A cysteine, an uncommon residue on a protein surface, sits at one edge of this site on a response regulator transcription factor from a Chthoniobacterales bacterium. Around it, helices and a neighboring loop mix hydrophobic side chains with polar ones. The binder is a nanobody, numbered sequentially rather than by an antibody scheme. All structures and binding effects here are computational predictions, with no experimental measurement behind them.

The target sequence is: MRVLIADDERAFATTFADLLRSCGHEVVDVVFSGLDAIRSYHRHRPDVVLMDFNMARLNGLTACRNILSSDPAGRIIFLTGVSNAADLDPLLSGAIASLRKPIKVQELEDVLRNLQGGPAAPAQADGK

The starting nanobody is: EVQLVESGGGLVQAGGSLRLSCVASGITFGDNALAWYRQPPGNERDWVATIWGGRENYADSVKGRFTVSRDNAKNTLYLQMNSLEPEDTATYYCWDFDNRIWGQGTLVTVSS

Folding the sequences together gives this model.
């Protein structure tokens, strides 16, 4: 799976890319801001974006909505802190899932496996 | 105070073996995803091995020579390094993905 990682915690983002590559995924880019996530999405057209919700300059929700406005088929998974549950509703954000930090590797692998074996997006519930 | 402390580094002849240890204090490794990285002199930090979810994955350059393992009762991550080559010379770091913390490193020097 071609993956874009957007997280402003650099050590986590770069080592997370190594972990995903060891699992057989292609990490097409690692970016550290929501603005760069938008730019990199358009350049690389990844299969999925792993996006930190709480990025300092442009938050993940705003970046998610921007990407989906230009590519409604985009697949975005938020990486979240415990305090943001209400903003993470898929009906409000358009993201396909969210994972709570600290990220459990097993939970992440389960989500990514489901994307590889299943439909590209949860189409019927979104009411496009 | 959460910290990871590596040990077992040193000077070794080519073809030799070393076993590195990484002991956690202030946290429990449990089922966390753990990794070894290394930084050769004057170069960037490179991934070496990951142990996660009952899996072990290795960089191509170390496959068959290095083995990563964990002992949760001792809260310790290990790296067994066999058939060492001069190219393995580096500072070796322990990384915990779940807690996002590095160890301070242990130097391995492999001489010919």
């Amino acid at each position: 799976m071609r993956v874009l990682i957007a997280d402003d915690e650099r050590a986590f983002a770069t080592t997370f890319a190594d972990l995903l590559r060891s699992c057989g995924h292609e990490v097409v880019d690692v970016v550290f801001s929501g603005l760069d996530a938008i730019r990199s999405y358009h350049r690389h057209r990844p299969d999925v974006v792993l996006m930190d919700f709480n990025m300092a300059r442009l938050n993940g929700l705003t970046a998610c909505r921007n990407i989906l406005s230009s590519d409604p088929a985009g697949r975005i998974i938020f990486l979240t802190g415990v305090s943001n549950a209400a903003d993470l509703d898929p009906l409000l954000s358009g993201a396909i899932a969210s994972l709570r930090k600290p990220i459990k590797v097993q939970e992440l692998e389960d989500v990514l496996r489901n994307l590889q074996g299943g439909p590209a997006a949860p189409a019927q519930a979104d009411g496009k | 105070e959460v910290q990871l402390v590596e040990s077992g580094g040193g000077l070794v002849q080519a073809g030799g073996s070393l076993r590195l240890s990484c002991v956690a204090s202030g946290i429990t490794f449990g089922d966390n995803a753990l990794a070894w990285y290394r930084q050769p002199p004057g170069n960037e930090r490179d991934w070496v091995a990951t142990i996660w979810g009952g899996r072990e994955n290795y960089a191509d350059s170390v496959k068959g020579r290095f083995t990563v393992s964990r002992d949760n009762a001792k809260n310790t991550l290990y790296l067994q390094m066999n058939s060492l080559e001069p190219e393995d010379t580096a500072t070796y770091y322990c990384w915990d993905f779940d807690n996002r913390i590095w160890g301070q490193g242990t130097l391995v020097t492999v001489s010919s």

The binder's framework residues Y37 and W47 lie against target D18, while W52 in CDR2 covers the cysteine, C23, along with V105 and E109. CDR3 reaches toward target F12, T15 and L19. Each variant is compared with the baseline, the best design so far.

With W95→F + D98→L + R100→S, all in CDR3, predicted affinity is much lower. Binder W95 hydrogen-bonds to target T15, which phenylalanine's side chain cannot do, and R100 forms a salt bridge with target E9. The variant has no reliable pose, so neither loss can be singled out.

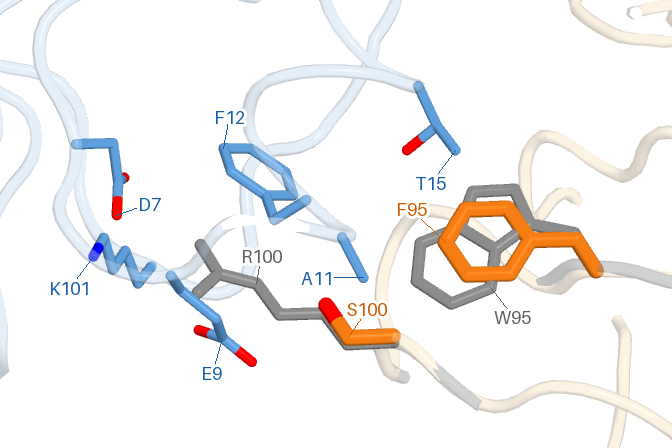
R100→S and W95→F overlaid on the baseline pose near target E9, F12 and T15, with old side chains gray, new ones orange and target residues blue. Only one of the repeated predictions is pictured each time, with dashes for its possible hydrogen bonds; a bond that most other predictions lack is treated as absent in the text.

F97→L + D98→E + R100→E is strongly disfavored by the calculation, and its placement is uncertain. Binder F97 rests on target T15, F16 and L19, a patch that leucine may fill less well. Glutamate at 100 could also repel target E9.

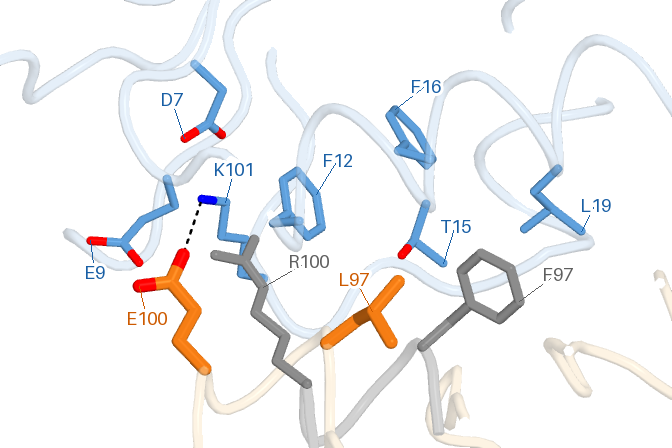
F97→L and R100→E near target E9, F16 and L19.

The modelled interface deteriorates with W52→R + W95→H. Binder R52 keeps contact with target C23 and hydrogen-bonds to the S22 backbone, but loses V105 and E109, while H95 only grazes T15. Binder D98 gains a hydrogen bond to the target's V105 backbone, apparently too little to offset the loss of both tryptophans.

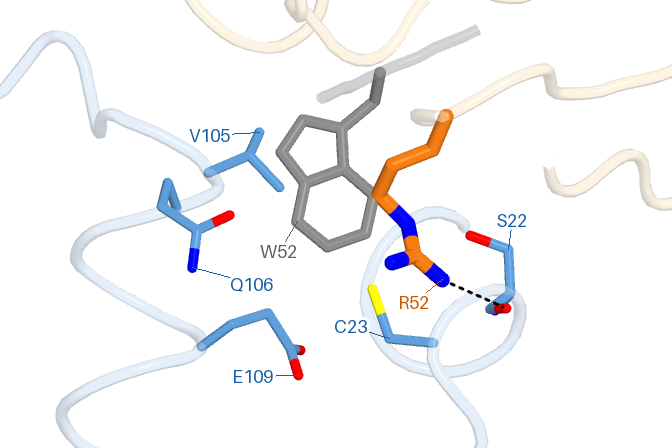
W52→R beside target S22, C23, V105 and E109.

W52→V + N57→Q + F97→K is expected to be a far weaker binder. Valine shrinks the cover over target C23, glutamine lengthens a CDR2 side chain beside S22, and lysine brings charge to the hydrophobic F16 and L19. Any of these could matter, as no dependable pose emerges.

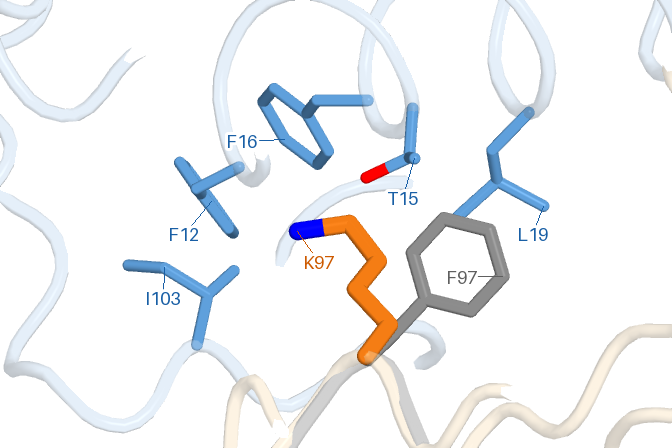
F97→K laid onto the baseline pose near target T15, F16 and L19.

F97→V + D98→E + R100→F is much less likely to bind, by the model, which cannot settle on an arrangement. Valine probably falls short of the target patch that F97 covers, and a ring at 100 does not rescue the combination.

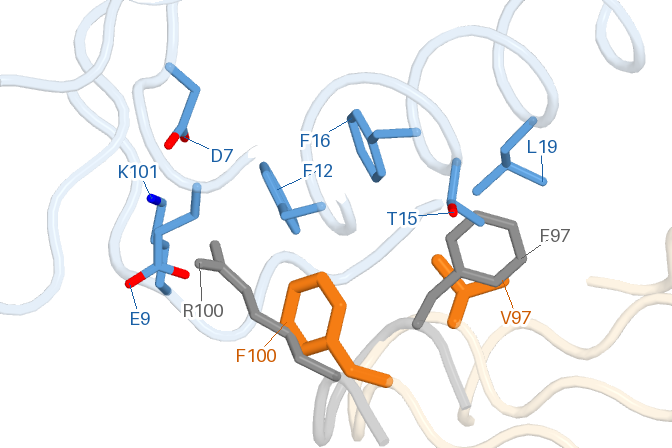
R100→F and F97→V near target E9, F12 and L19.

For R55→Y + D98→N + R100→S, predicted affinity drops sharply. Binder R55 in CDR2 merely brushes target E109, and D98 skims the loop from P102 to K104. R100 has the most contact to lose, but the pose is too uncertain to assign a cause.

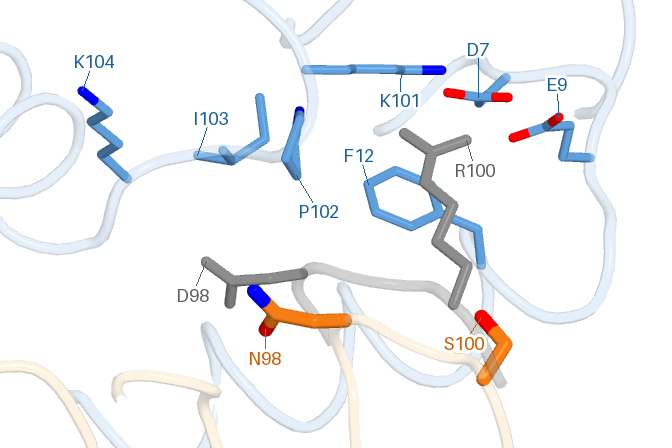
R100→S and D98→N near target E9, K101 and K104.

With E56→I + W95→L + R100→N, the modelled interface improves greatly. Binder position 56, in CDR2, has no steady target contact before or after. L95 gives up the tryptophan's hold on target A11 and T15, and N100 loses the salt bridge with E9, only grazing P102. Elsewhere, binder T50 gains a hydrogen bond to target S22, and F97 trades T15 for contacts that include V105.

Smaller side chains may let the nanobody settle differently, and removing R100 takes a positive charge away from target K101, though no edit can be credited alone. The original salt bridge is evidently dispensable. All three edits enter the baseline.

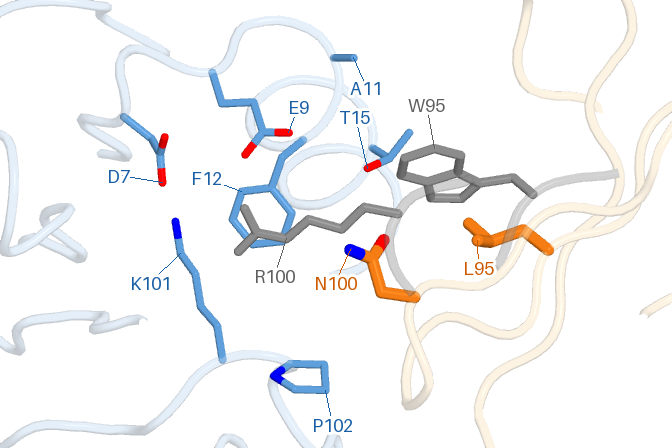
R100→N and W95→L near target E9, T15, K101 and P102.

T50→R + F97→L + N99→F is heavily disfavored by the calculation and yields no trustworthy pose. The edits remove the side chains that hydrogen-bond to target S22 (binder T50) and K104 (binder N99), and take the ring from between F12, F16, L19 and V105.

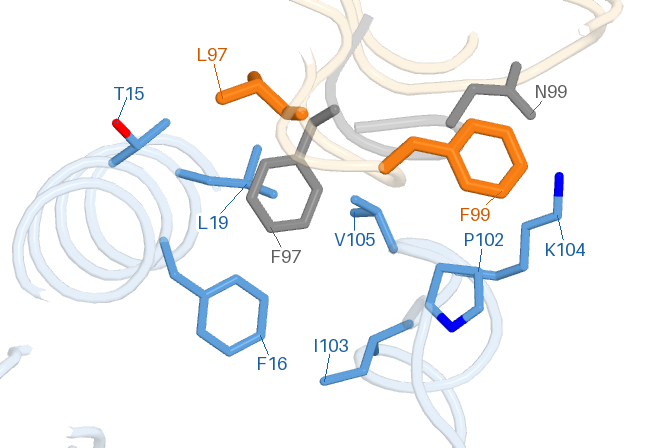
F97→L and N99→F near target L19, K104 and V105.

T50→S + W52→Y + F97→I is expected to bind far more weakly. Each edit keeps the general chemistry, whether hydroxyl, aromatic or hydrophobic, but reduces the side chain. With no secure pose to inspect, one can only infer that close fit against target S22, C23 or L19 matters.

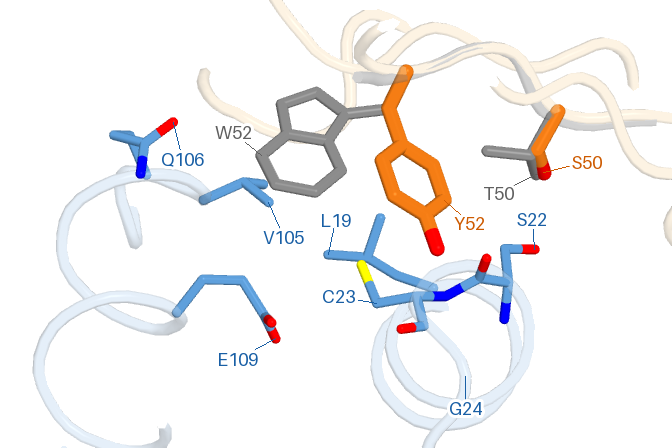
W52→Y and T50→S superimposed on the baseline pose near target S22, C23 and V105.

R55→G + N100→Y raises predicted affinity. Binder Y100 packs on target F12, where asparagine only skimmed P102, and G55 gives up a marginal contact with C23. Binder W52 gains a hydrogen bond to the S22 backbone while leaving V105 and Q106, and F97 regains T15. Ring against ring is a plausible source of the gain, although glycine may also help CDR2 adjust. Both edits join the baseline.

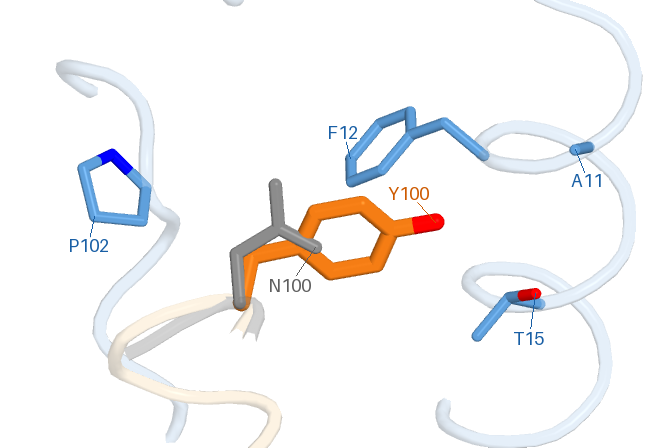
N100→Y beside target F12 and P102.

T50→E + W52→Y + Y100→L makes binding much less likely, by the model, and leaves the pose unresolved. It replaces both binder residues that hydrogen-bond to target S22 and removes the ring on F12. Glutamate may also sit poorly near target D18.

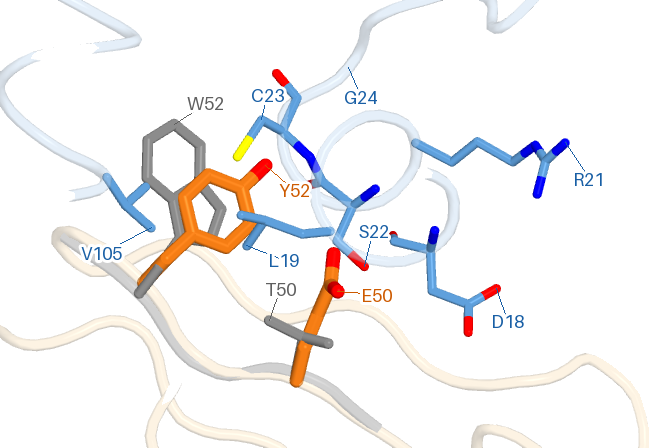
W52→Y and T50→E overlaid on the baseline pose near target D18, S22 and C23.

After W52→F + D98→L, predicted affinity is far lower. Phenylalanine lacks the indole NH that can donate to the target's S22 backbone. Binder D98 by now hydrogen-bonds to target K104 through its own backbone and also to the V105 backbone, an arrangement leucine may disrupt. No reliable pose is available to check either idea.

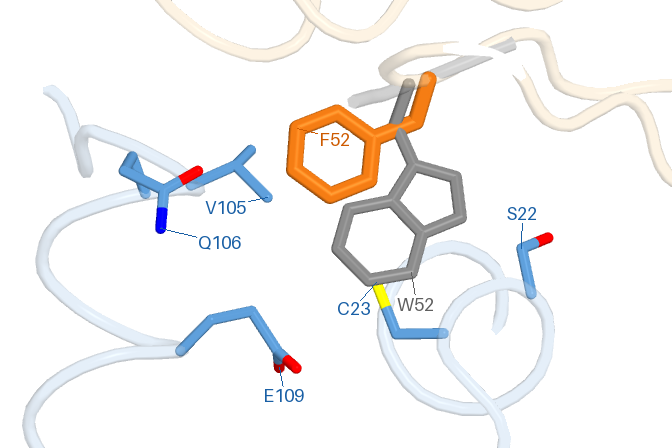
W52→F beside target S22, C23 and E109.

The calculation strongly disfavors L95→S + F97→M + D98→V, finding no clear placement. Binder L95 has little target contact, so likelier causes are the flexible methionine replacing a ring on L19 and V105, or the loss of aspartate beside K104.

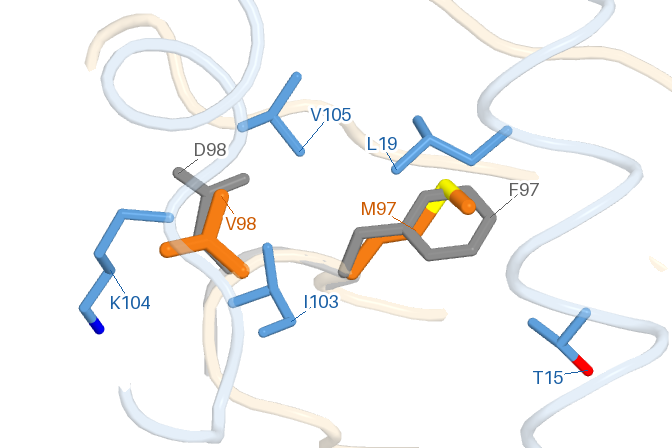
F97→M and D98→V laid onto the baseline pose near target L19, K104 and V105.

L95→I + D98→Y is also expected to be a much weaker binder, with an uncertain pose. The edit at 95 is chemically modest, which suggests that a bulky tyrosine suits the target's K104 and V105 poorly.

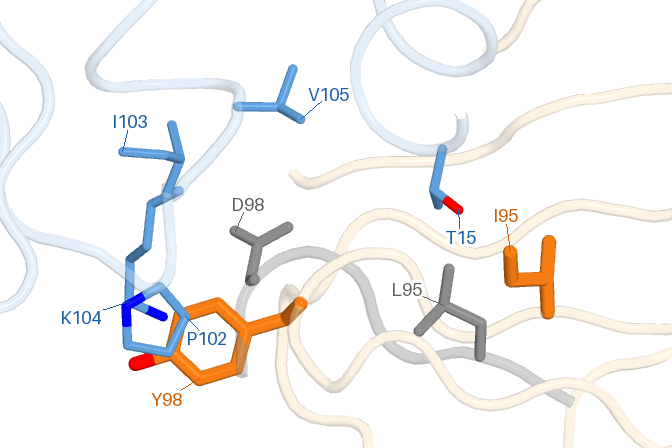
D98→Y and L95→I near target T15, K104 and V105.

With D98→E + N99→R + Y100→D, the modelled interface deteriorates markedly. Binder E98 keeps the bond to the target's V105 backbone and exchanges its own backbone bond to K104 for a salt bridge. However, R99 loses the hydrogen bond to K104, D100 leaves F12, and binder W52 loses its bond to S22. The new charge pair apparently cannot make up for these losses.

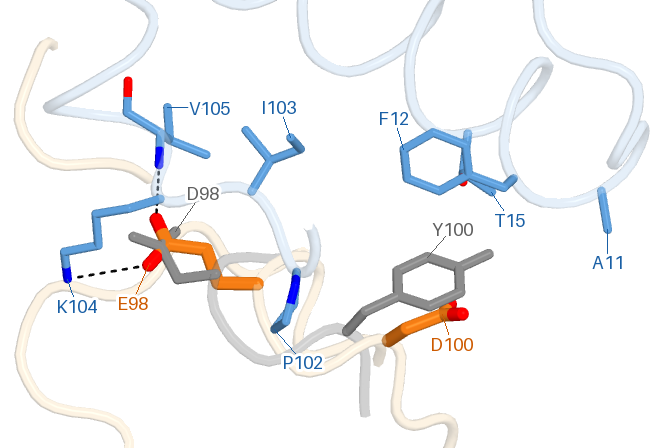
D98→E and Y100→D near target F12, K104 and V105.

Predicted affinity falls steeply for N57→T + D98→Q. Binder Q98 still lies against target K104, but loses aspartate's hydrogen bonds and its contact with V105, and binder N99 also lets go of K104. T57 and Y100 gain bonds to the target backbone at S22 and F12, respectively, so the loosened hold on the loop is the likelier cause.

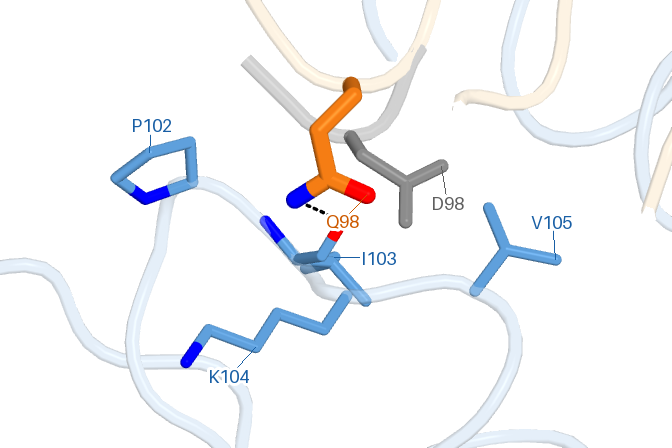
D98→Q beside target K104 and V105.

N57→Y + L95→D + D98→P is far less likely to bind, by the model, and has no settled pose. Proline lacks both a backbone NH and a carboxylate for bonding to the target loop. The variant also adds bulk beside target S22 and charge near T15.

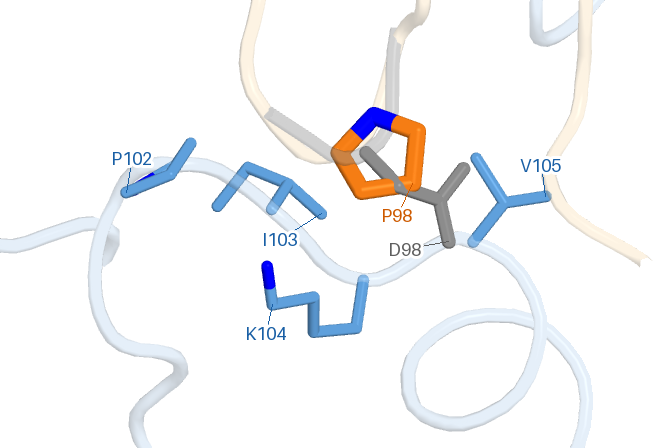
D98→P superimposed on the baseline pose near target K104 and V105.

F97→W + Y100→E is expected to be a weaker binder. Binder W97 keeps target T15 and L19 and reaches F16 and I103, but loses V105, while E100 lies on P102 instead of F12. The larger ring can be accommodated, but the combination does not seem to repay the lost contacts.

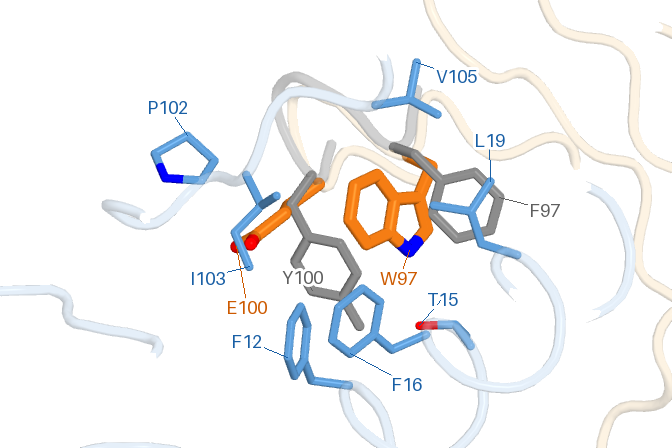
F97→W and Y100→E near target F12, L19, I103 and V105.

The best design overall carries R55→G + E56→I + W95→L + R100→Y relative to the start. It has a confidently modelled interface and much higher predicted affinity.

Its sequence is: EVQLVESGGGLVQAGGSLRLSCVASGITFGDNALAWYRQPPGNERDWVATIWGGGINYADSVKGRFTVSRDNAKNTLYLQMNSLEPEDTATYYCLDFDNYIWGQGTLVTVSS

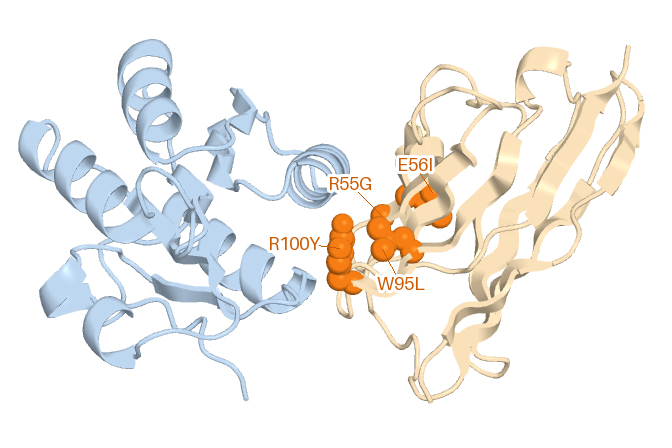
The final complex, with the target pale blue, the binder pale orange and the side chains that differ from the start as orange spheres.

The predictions favor a binder that holds both the target's helix and its loop. On the helix, binder Y37 hydrogen-bonds to target D18 with W47 alongside, the small hydroxyl-bearing T50 bonds to S22, and the broad W52 ring covers C23 and E109. A phenylalanine at binder 97 bridges target T15, L19 and V105, and tyrosine at 100 meets F12. At the loop, the short polar D98 and N99 supply hydrogen bonds to target K104 and, through D98, the V105 backbone.

The calculations disfavor every variant that replaces binder T50, W52, F97 or D98, even conservatively, although these edits always come with others. They argue against trading established packing and hydrogen bonds for extra charge, and they require neither a tryptophan at 95 nor a salt bridge to target E9.